# Shaping a minibinder for the thioesterase YigI

The target is the medium/long-chain acyl-CoA thioesterase YigI from Bacteroidota: MLDPQISERINASFGRQKLMQFYGATIEHIGKGTITISVPPTDFLLRTSGIFHGGVIAAMADTAGGYAATTLSPEDISFLTIEFKINFLRQAKGEKLIAKATVLKGGATITVVQTDLFTLNNHQETQVATSLITLIKASR

The starting binder has 65 residues: SSEEEEFRRLIERIVEQARKNGDAEYGRNKAFQLSQQLEFAREMGSRELLRARIANARSILADLQ

The site spans target helices (Asn11, Lys18, Gln21, Phe22, Phe44), loops (Gly24, Ala25, Pro40, Thr42) and a strand (Thr26 to Glu28), which the binder meets with its second and third helices. Every structure and binding verdict here comes from computation, not experiment.

Each design mutates the incumbent, the best binder so far. Residues belong to the binder unless marked as the target's.

## Leu49Val/Arg53Tyr

Q: In helix 3, Leu49 rests against target Phe44, while Arg53 hydrogen-bonds to the target's Thr42 and Phe22 backbone. How does a design with valine and tyrosine compare?

A: It probably underperforms the start by far. No reliable binding arrangement emerges. Valine may be too short, and tyrosine may fail to reproduce arginine's bonds.

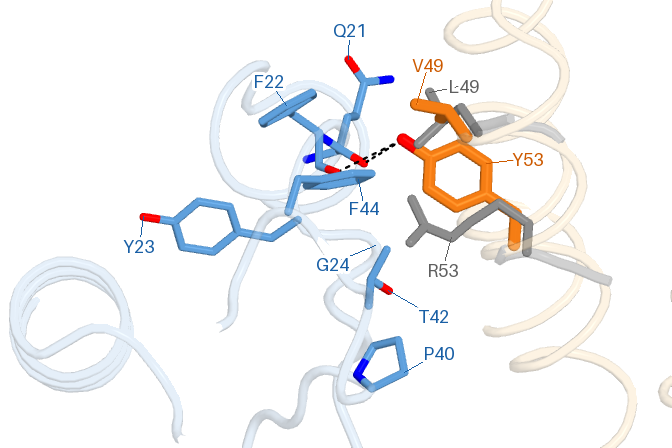
Arg53Tyr and Leu49Val near target Phe22, Thr42 and Phe44, with old side chains gray, new ones orange and target residues blue. Here and below, any dashes link polar atoms that lie close in one sampled model; the discussion ignores those that don't recur across predictions.

## Lys30Tyr/Asn56Val

Q: Lys30, in helix 2, bonds to target Thr26 and pairs with target Glu28; Asn56, in helix 3, touches target Pro40. Do tyrosine and valine help or hurt?

A: They hurt predicted binding badly. The binder's placement becomes uncertain, perhaps partly because tyrosine cannot keep the salt bridge.

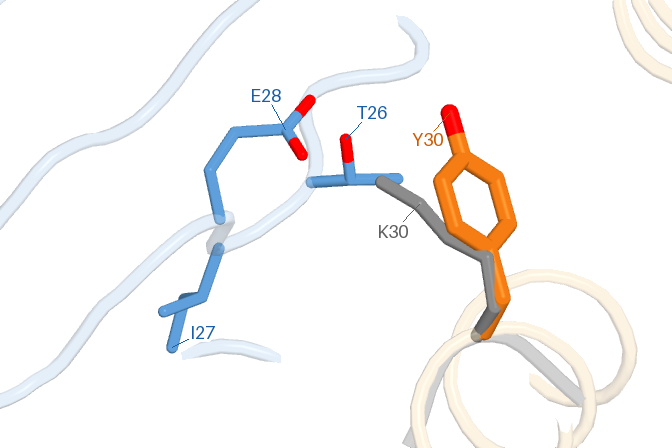
Lys30Tyr beside target Thr26, Ile27 and Glu28.

## Gln36Leu/Phe40Ser/Asn56Trp

Q: In helix 2, Gln36 grazes target Gly15 and Gln21, and Phe40 covers target Lys18, Gln21 and Phe22. Asn56 meets target Pro40. Do leucine, serine and tryptophan make a stronger partner?

A: No, a much weaker one is predicted. Leu36 reaches target Arg16 and Trp56 spreads over target Val39, Pro40 and Lys96, but Ser40 hardly reaches its neighbours. Uncovering target Phe22 may outweigh the gains.

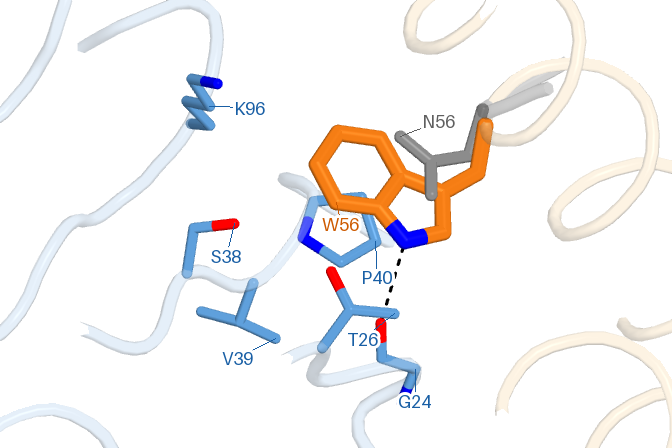
Asn56Trp near target Gly24, Val39, Pro40 and Lys96.

## Asn29Ser/Phe40Leu

Q: Asn29, in helix 2, has no lasting partner, and Phe40 lies against target Lys18, Gln21 and Phe22. How do serine and leucine alter recognition?

A: Predicted recognition improves, and this becomes the incumbent. Ser29 hydrogen-bonds to target Asn11, while Leu40 still covers target Gln21 and Phe22. Glu25 and Tyr26 gain bonds to target Ser7 and Glu28, respectively. Adding polar contacts while keeping hydrophobic cover plausibly explains the gain.

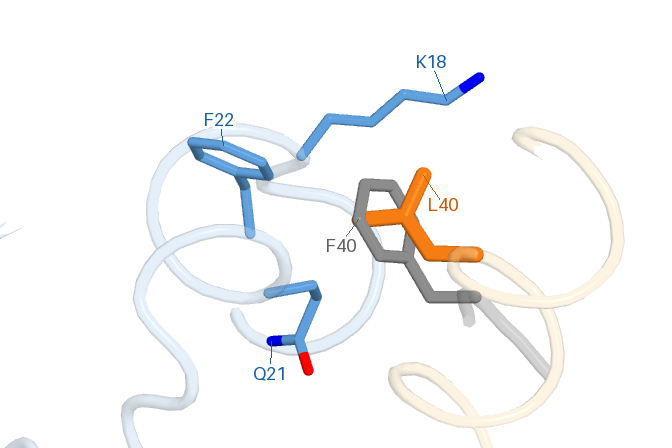
Phe40Leu beside target Lys18, Gln21 and Phe22.

## Glu25Gln/Gln37Tyr/Glu43Leu

Q: Along helix 2, Glu25 bonds to target Ser7, Gln37 to the backbone of target Ala25, and Glu43 pairs with target Lys18. How do glutamine, tyrosine and leucine compare?

A: They probably fall far below the incumbent. The complex has no dependable geometry. Leucine cannot form the salt bridge, and tyrosine may crowd the target's loop.

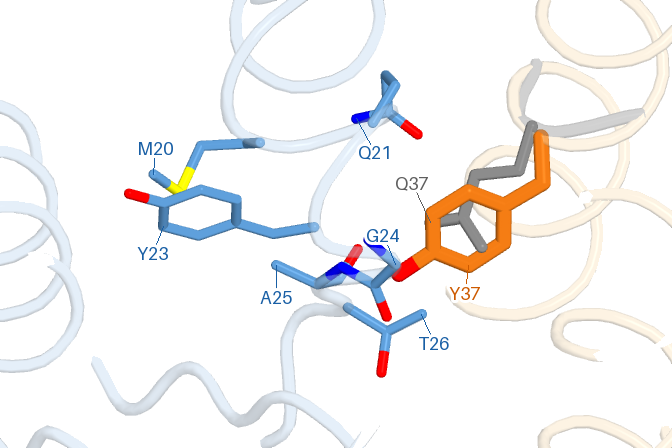
Gln37Tyr, overlaid on the earlier design's pose, near target Gln21, Gly24 and Ala25.

## Tyr26Arg/Gln33Tyr

Q: Tyr26 bonds to target Glu28, while Gln33, midway along helix 2, bonds to the target backbone at Asn11 and Gly15. Do arginine and tyrosine help or hurt?

A: They hurt modelled binding severely, leaving the docking unresolved. Arginine could in principle suit a glutamate, so suspicion falls on a rigid ring replacing glutamine's slender amide.

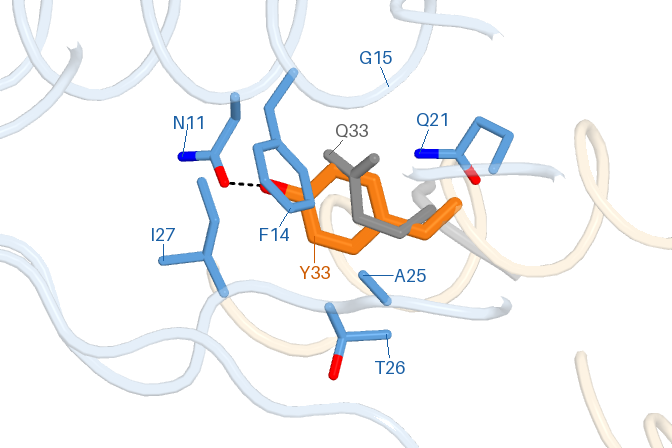
Gln33Tyr among target Asn11, Phe14, Gly15 and Thr26.

## Leu40His/Leu49Tyr

Q: Both leucines touch target Phe22, with Leu40 also on target Gln21 and Leu49 on target Phe44. Would histidine and tyrosine give a stronger partner?

A: No, a far weaker one is expected. Tyr49 keeps its packing and bonds to the backbone of target Gln21, but His40 leaves that residue and Arg53 loses its bond to target Phe22. More polar rings may suit this greasy patch poorly.

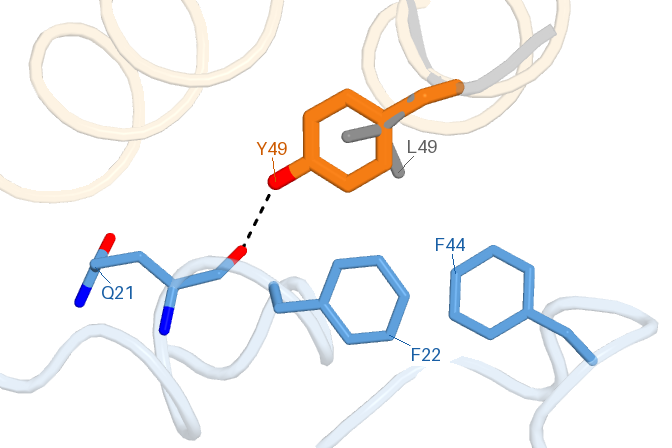
Leu49Tyr beside target Gln21, Phe22 and Phe44.

## Phe32Arg/Asn56Arg/Asp63Ser

Q: Phe32, in helix 2, lies on target Asn11 and Ala12. In helix 3, Asn56 touches target Pro40 and Asp63 pairs with target Lys96. How do two arginines and a serine alter recognition?

A: Computed recognition worsens sharply, with no trustworthy fit. Losing a flat ring and a salt bridge could contribute, as could added positive charge near target Lys96.

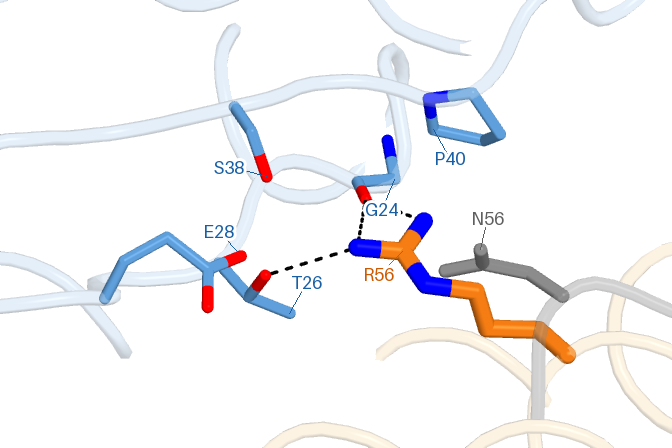
Asn56Arg near target Gly24, Thr26 and Pro40.

## Leu40Trp/Ala52Asn

Q: Leu40 covers target Gln21 and Phe22, and Ala52, in helix 3, skims target Thr42. How do the larger tryptophan and asparagine compare?

A: They probably underperform by a wide margin. Asn52 bonds to target Thr42, but Trp40 loses target Phe22, and the bonds from Glu25 and Ser29 disappear. The added bulk may displace helix 2.

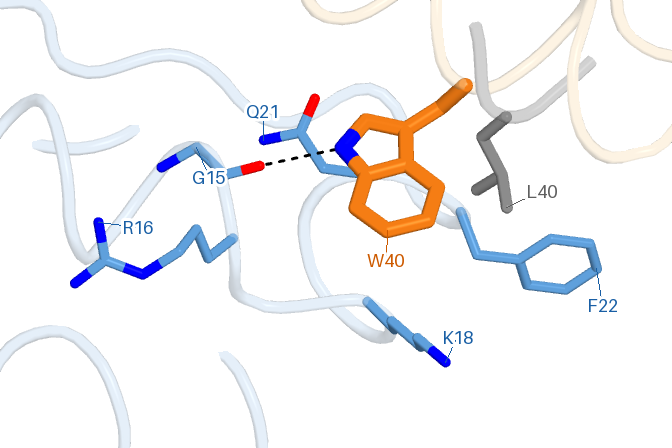
Leu40Trp near target Lys18, Gln21 and Phe22.

## Phe32Tyr/Gln36Gly/Asp63Glu

Q: Phe32 rests on target Asn11 and Ala12, Gln36 on target Gly15 and Gln21, and Asp63 pairs with target Lys96. Do tyrosine, glycine and glutamate help or hurt?

A: They help predicted binding, and all are carried forward. Tyr32 keeps the ring's packing and bonds to target Glu8, while Glu63 preserves the salt bridge. Gly36 makes little contact, yet Lys30, Gln37 and Arg53 gain bonds to the target backbone, suggesting a closer fit. Tyr26 lets go of target Glu28.

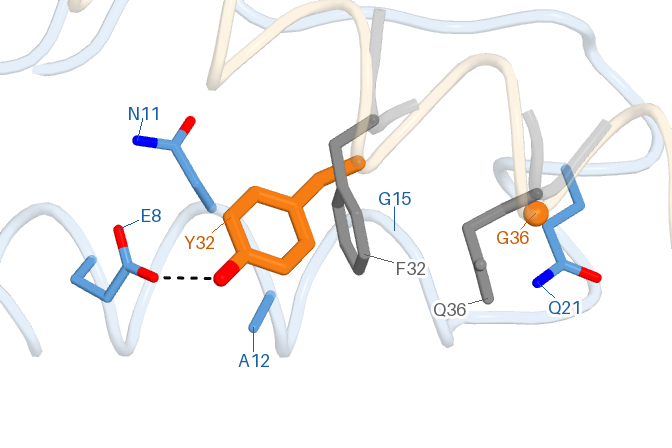
Phe32Tyr and Gln36Gly near target Glu8, Asn11, Gly15 and Gln21.

## Glu25Leu/Arg53Val

Q: Glu25 bonds to target Ser7, and Arg53 to target Thr42 and the target backbone at Phe22 and Tyr23. Do leucine and valine make a stronger partner?

A: No, the predicted partner is far weaker and cannot be placed with confidence. Neither new side chain can hydrogen-bond, which likely matters.

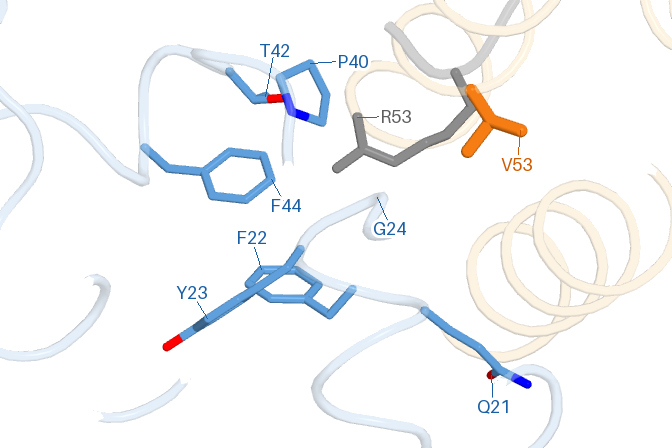
Arg53Val, overlaid on the earlier design's pose, near target Phe22, Tyr23 and Thr42.

## Ser29Tyr/Met44Trp

Q: Ser29 bonds to target Asn11, and Met44, late in helix 2, touches target Phe22. How do tyrosine and tryptophan alter recognition?

A: Modelled recognition worsens greatly. Trp44 stays on target Phe22. Tyr29 gives up serine's bond and lies on target Glu8 and Asn11, where Tyr32 loses its packing, so the tyrosines may compete for one surface.

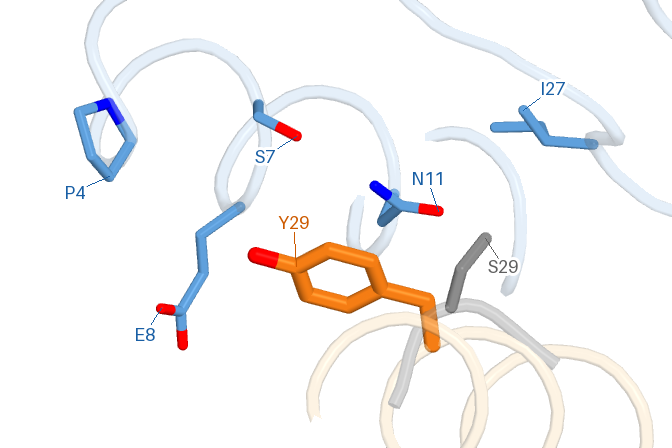
Ser29Tyr near target Ser7, Glu8 and Asn11.

## Tyr32Arg/Gly36Gln

Q: Tyr32 covers target Glu8, Asn11 and Ala12, while Gly36 brushes target Gly15 and Gln21. How do arginine and glutamine compare?

A: They probably trail the incumbent by far. Arg32 finds no lasting partner, even in target Glu8, Gln36 adds little, and Glu25 and Ser29 lose their bonds. Earlier incumbents accommodate Gln36, so the missing ring is the likelier cause.

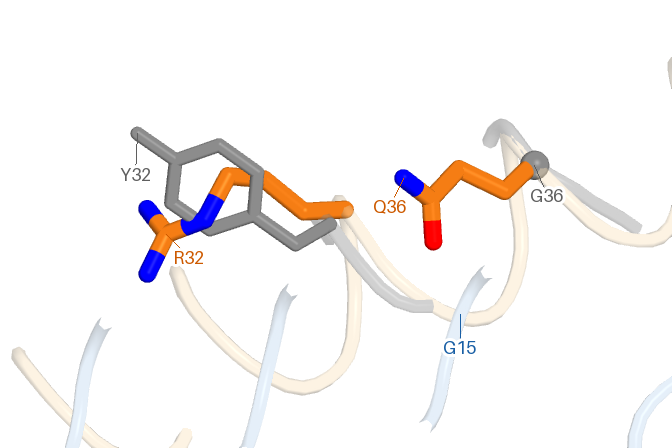
Tyr32Arg and Gly36Gln near target Gly15, with the earlier binder overlaid on this design's pose.

## Lys30Leu/Glu43Asp

Q: Lys30 bonds to target Thr26 and Ile27 and pairs with target Glu28; Glu43 pairs with target Lys18. Do leucine and aspartate help or hurt?

A: Neither: predicted binding is about the same, and the incumbent stays. Leu30 keeps only the packing against target Thr26, and both salt bridges go, as does Glu63's. New bonds from Gln33 to target Asn11 and Gly15 may compensate.

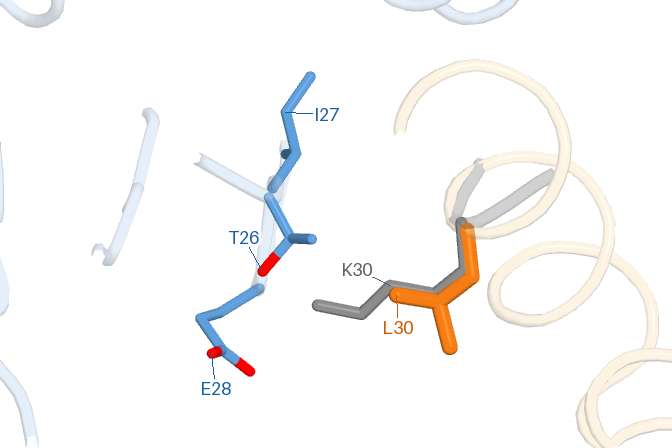
Lys30Leu beside target Thr26, Ile27 and Glu28.

## Lys30Arg/Glu43Arg/Ala52Leu

Q: Lys30 and Glu43 pair with target Glu28 and Lys18, and Ala52 skims target Thr42. Would two arginines and a leucine give a stronger partner?

A: No, a much weaker one is computed. Arg30 keeps the salt bridge and Leu52 adds little, while Arg43 puts positive charge beside target Lys18. Since the previous design tolerates losing that pairing, repulsion is a plausible culprit.

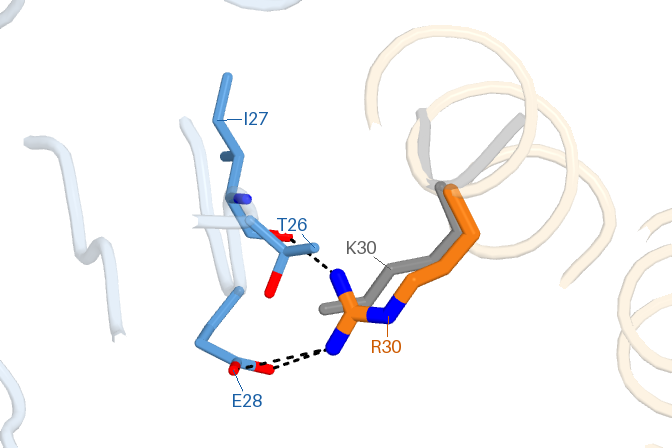
Lys30Arg beside target Thr26, Ile27 and Glu28.

## Tyr32Arg/Gly36Gln/Asn56Ile

Q: Tyr32 bonds to target Glu8, Gly36 sits by target Gly15, and Asn56 touches target Pro40. How does recognition change when isoleucine joins the arginine and glutamine pair?

A: Predicted recognition is far worse than the incumbent's, and no clear binding mode appears. The pair fares badly without Ile56, so isoleucine offers no rescue, though its own cost is unknown.

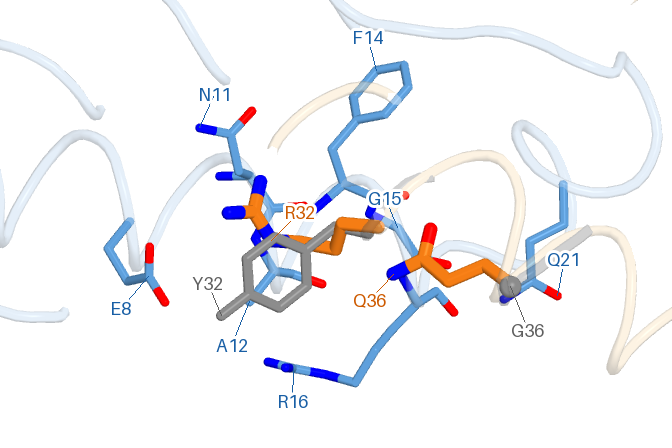
Tyr32Arg and Gly36Gln, overlaid on the earlier design's pose, near target Glu8, Asn11 and Gly15.

## Lys30Ile/Leu49Ser/Asn56Tyr

Q: Lys30 engages the target strand, Leu49 meets target Phe44, and Asn56 meets target Pro40. How do isoleucine, serine and tyrosine compare?

A: They probably underperform heavily, and the binder's position is left in doubt. Lys30 is replaceable in another design, so lost hydrophobic contact at 49 or bulk at 56 may matter more.

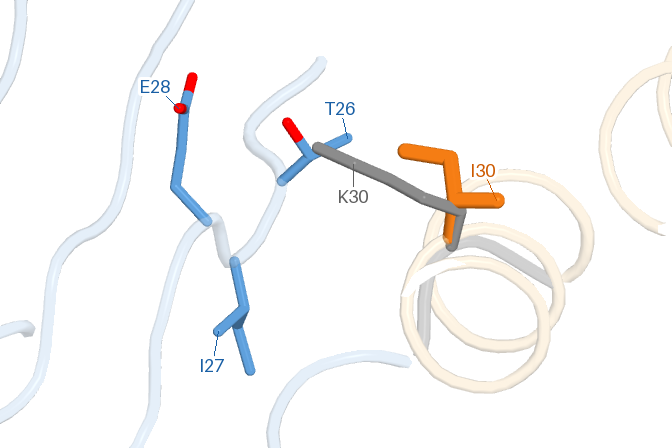
Lys30Ile beside target Thr26, Ile27 and Glu28.

## Lys30Leu/Arg53His

Q: Lys30 contacts target Thr26, Ile27 and Glu28, while Arg53 bonds to target Phe22, Tyr23 and Thr42. Do leucine and histidine help or hurt?

A: They help predicted binding, and both are kept. Leu30 rests on target Thr26, and His53 trades arginine's bonds for the backbone of target Gln21. Gly36's backbone also bonds to that residue, and Gln33 again gains bonds to target Asn11 and Gly15. The pair may seat helix 2 better, though neither mutation is tested alone.

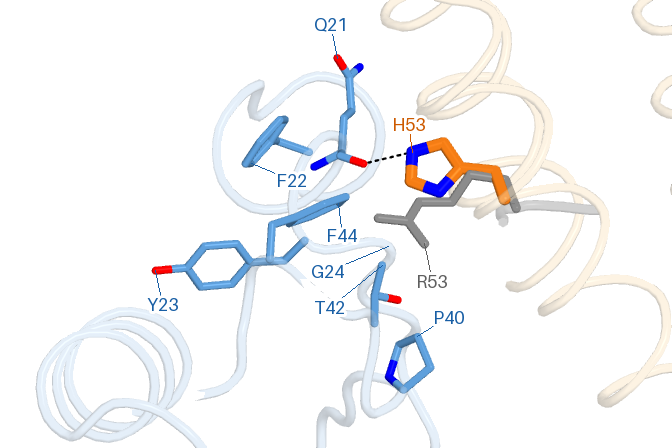
Arg53His near target Gln21, Phe22, Tyr23 and Thr42.

## What this target wants

The best design carries Asn29Ser/Lys30Leu/Phe32Tyr/Gln36Gly/Phe40Leu/Arg53His/Asp63Glu. Its interface is confidently modelled, and it is predicted to bind far better than the start.

Its sequence: SSEEEEFRRLIERIVEQARKNGDAEYGRSLAYQLSGQLELAREMGSRELLRAHIANARSILAELQ

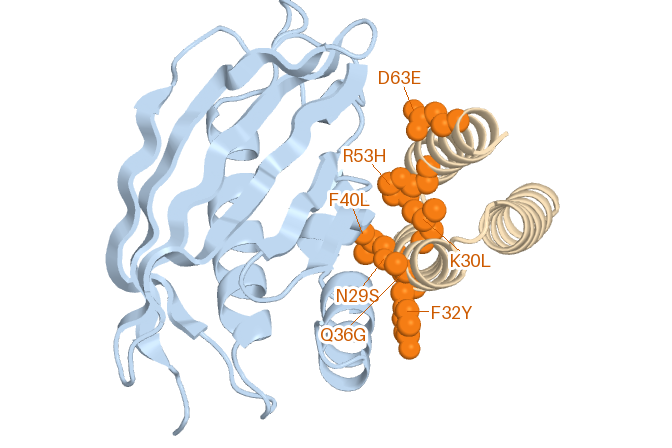
The whole final complex, with the target pale blue, the binder pale orange and side chains that differ from the start as orange spheres.

The predictions favor an interface carried mainly by helix 2, although mutations always come in groups, so individual preferences are inferred. A small polar Ser29 suits target Asn11, and Tyr32 offers a flat ring with a hydroxyl for target Glu8. Gln33 and Gln37 supply amides for exposed target backbone, while Gly36 leaves room for target Gln21. Leucine can serve at 30, against target Thr26, without a salt bridge.

Around target Phe22 and Phe44, the predictions favor medium hydrophobic side chains, Leu40 and Leu49, with Glu43 nearby facing target Lys18. Helix 3 adds a donor to the target backbone at 53, histidine or arginine, and a modest Asn56 against target Pro40.

The predictions disfavor designs with aromatic bulk at 29, 33 or 37, arginine at 32 or 43, or valine or tyrosine at 53. The same goes for serine, histidine or tryptophan at 40, and for every replacement tried at 49 and 56. Extra contacts from a larger side chain are a poor guide when they come at the expense of those its neighbours already make.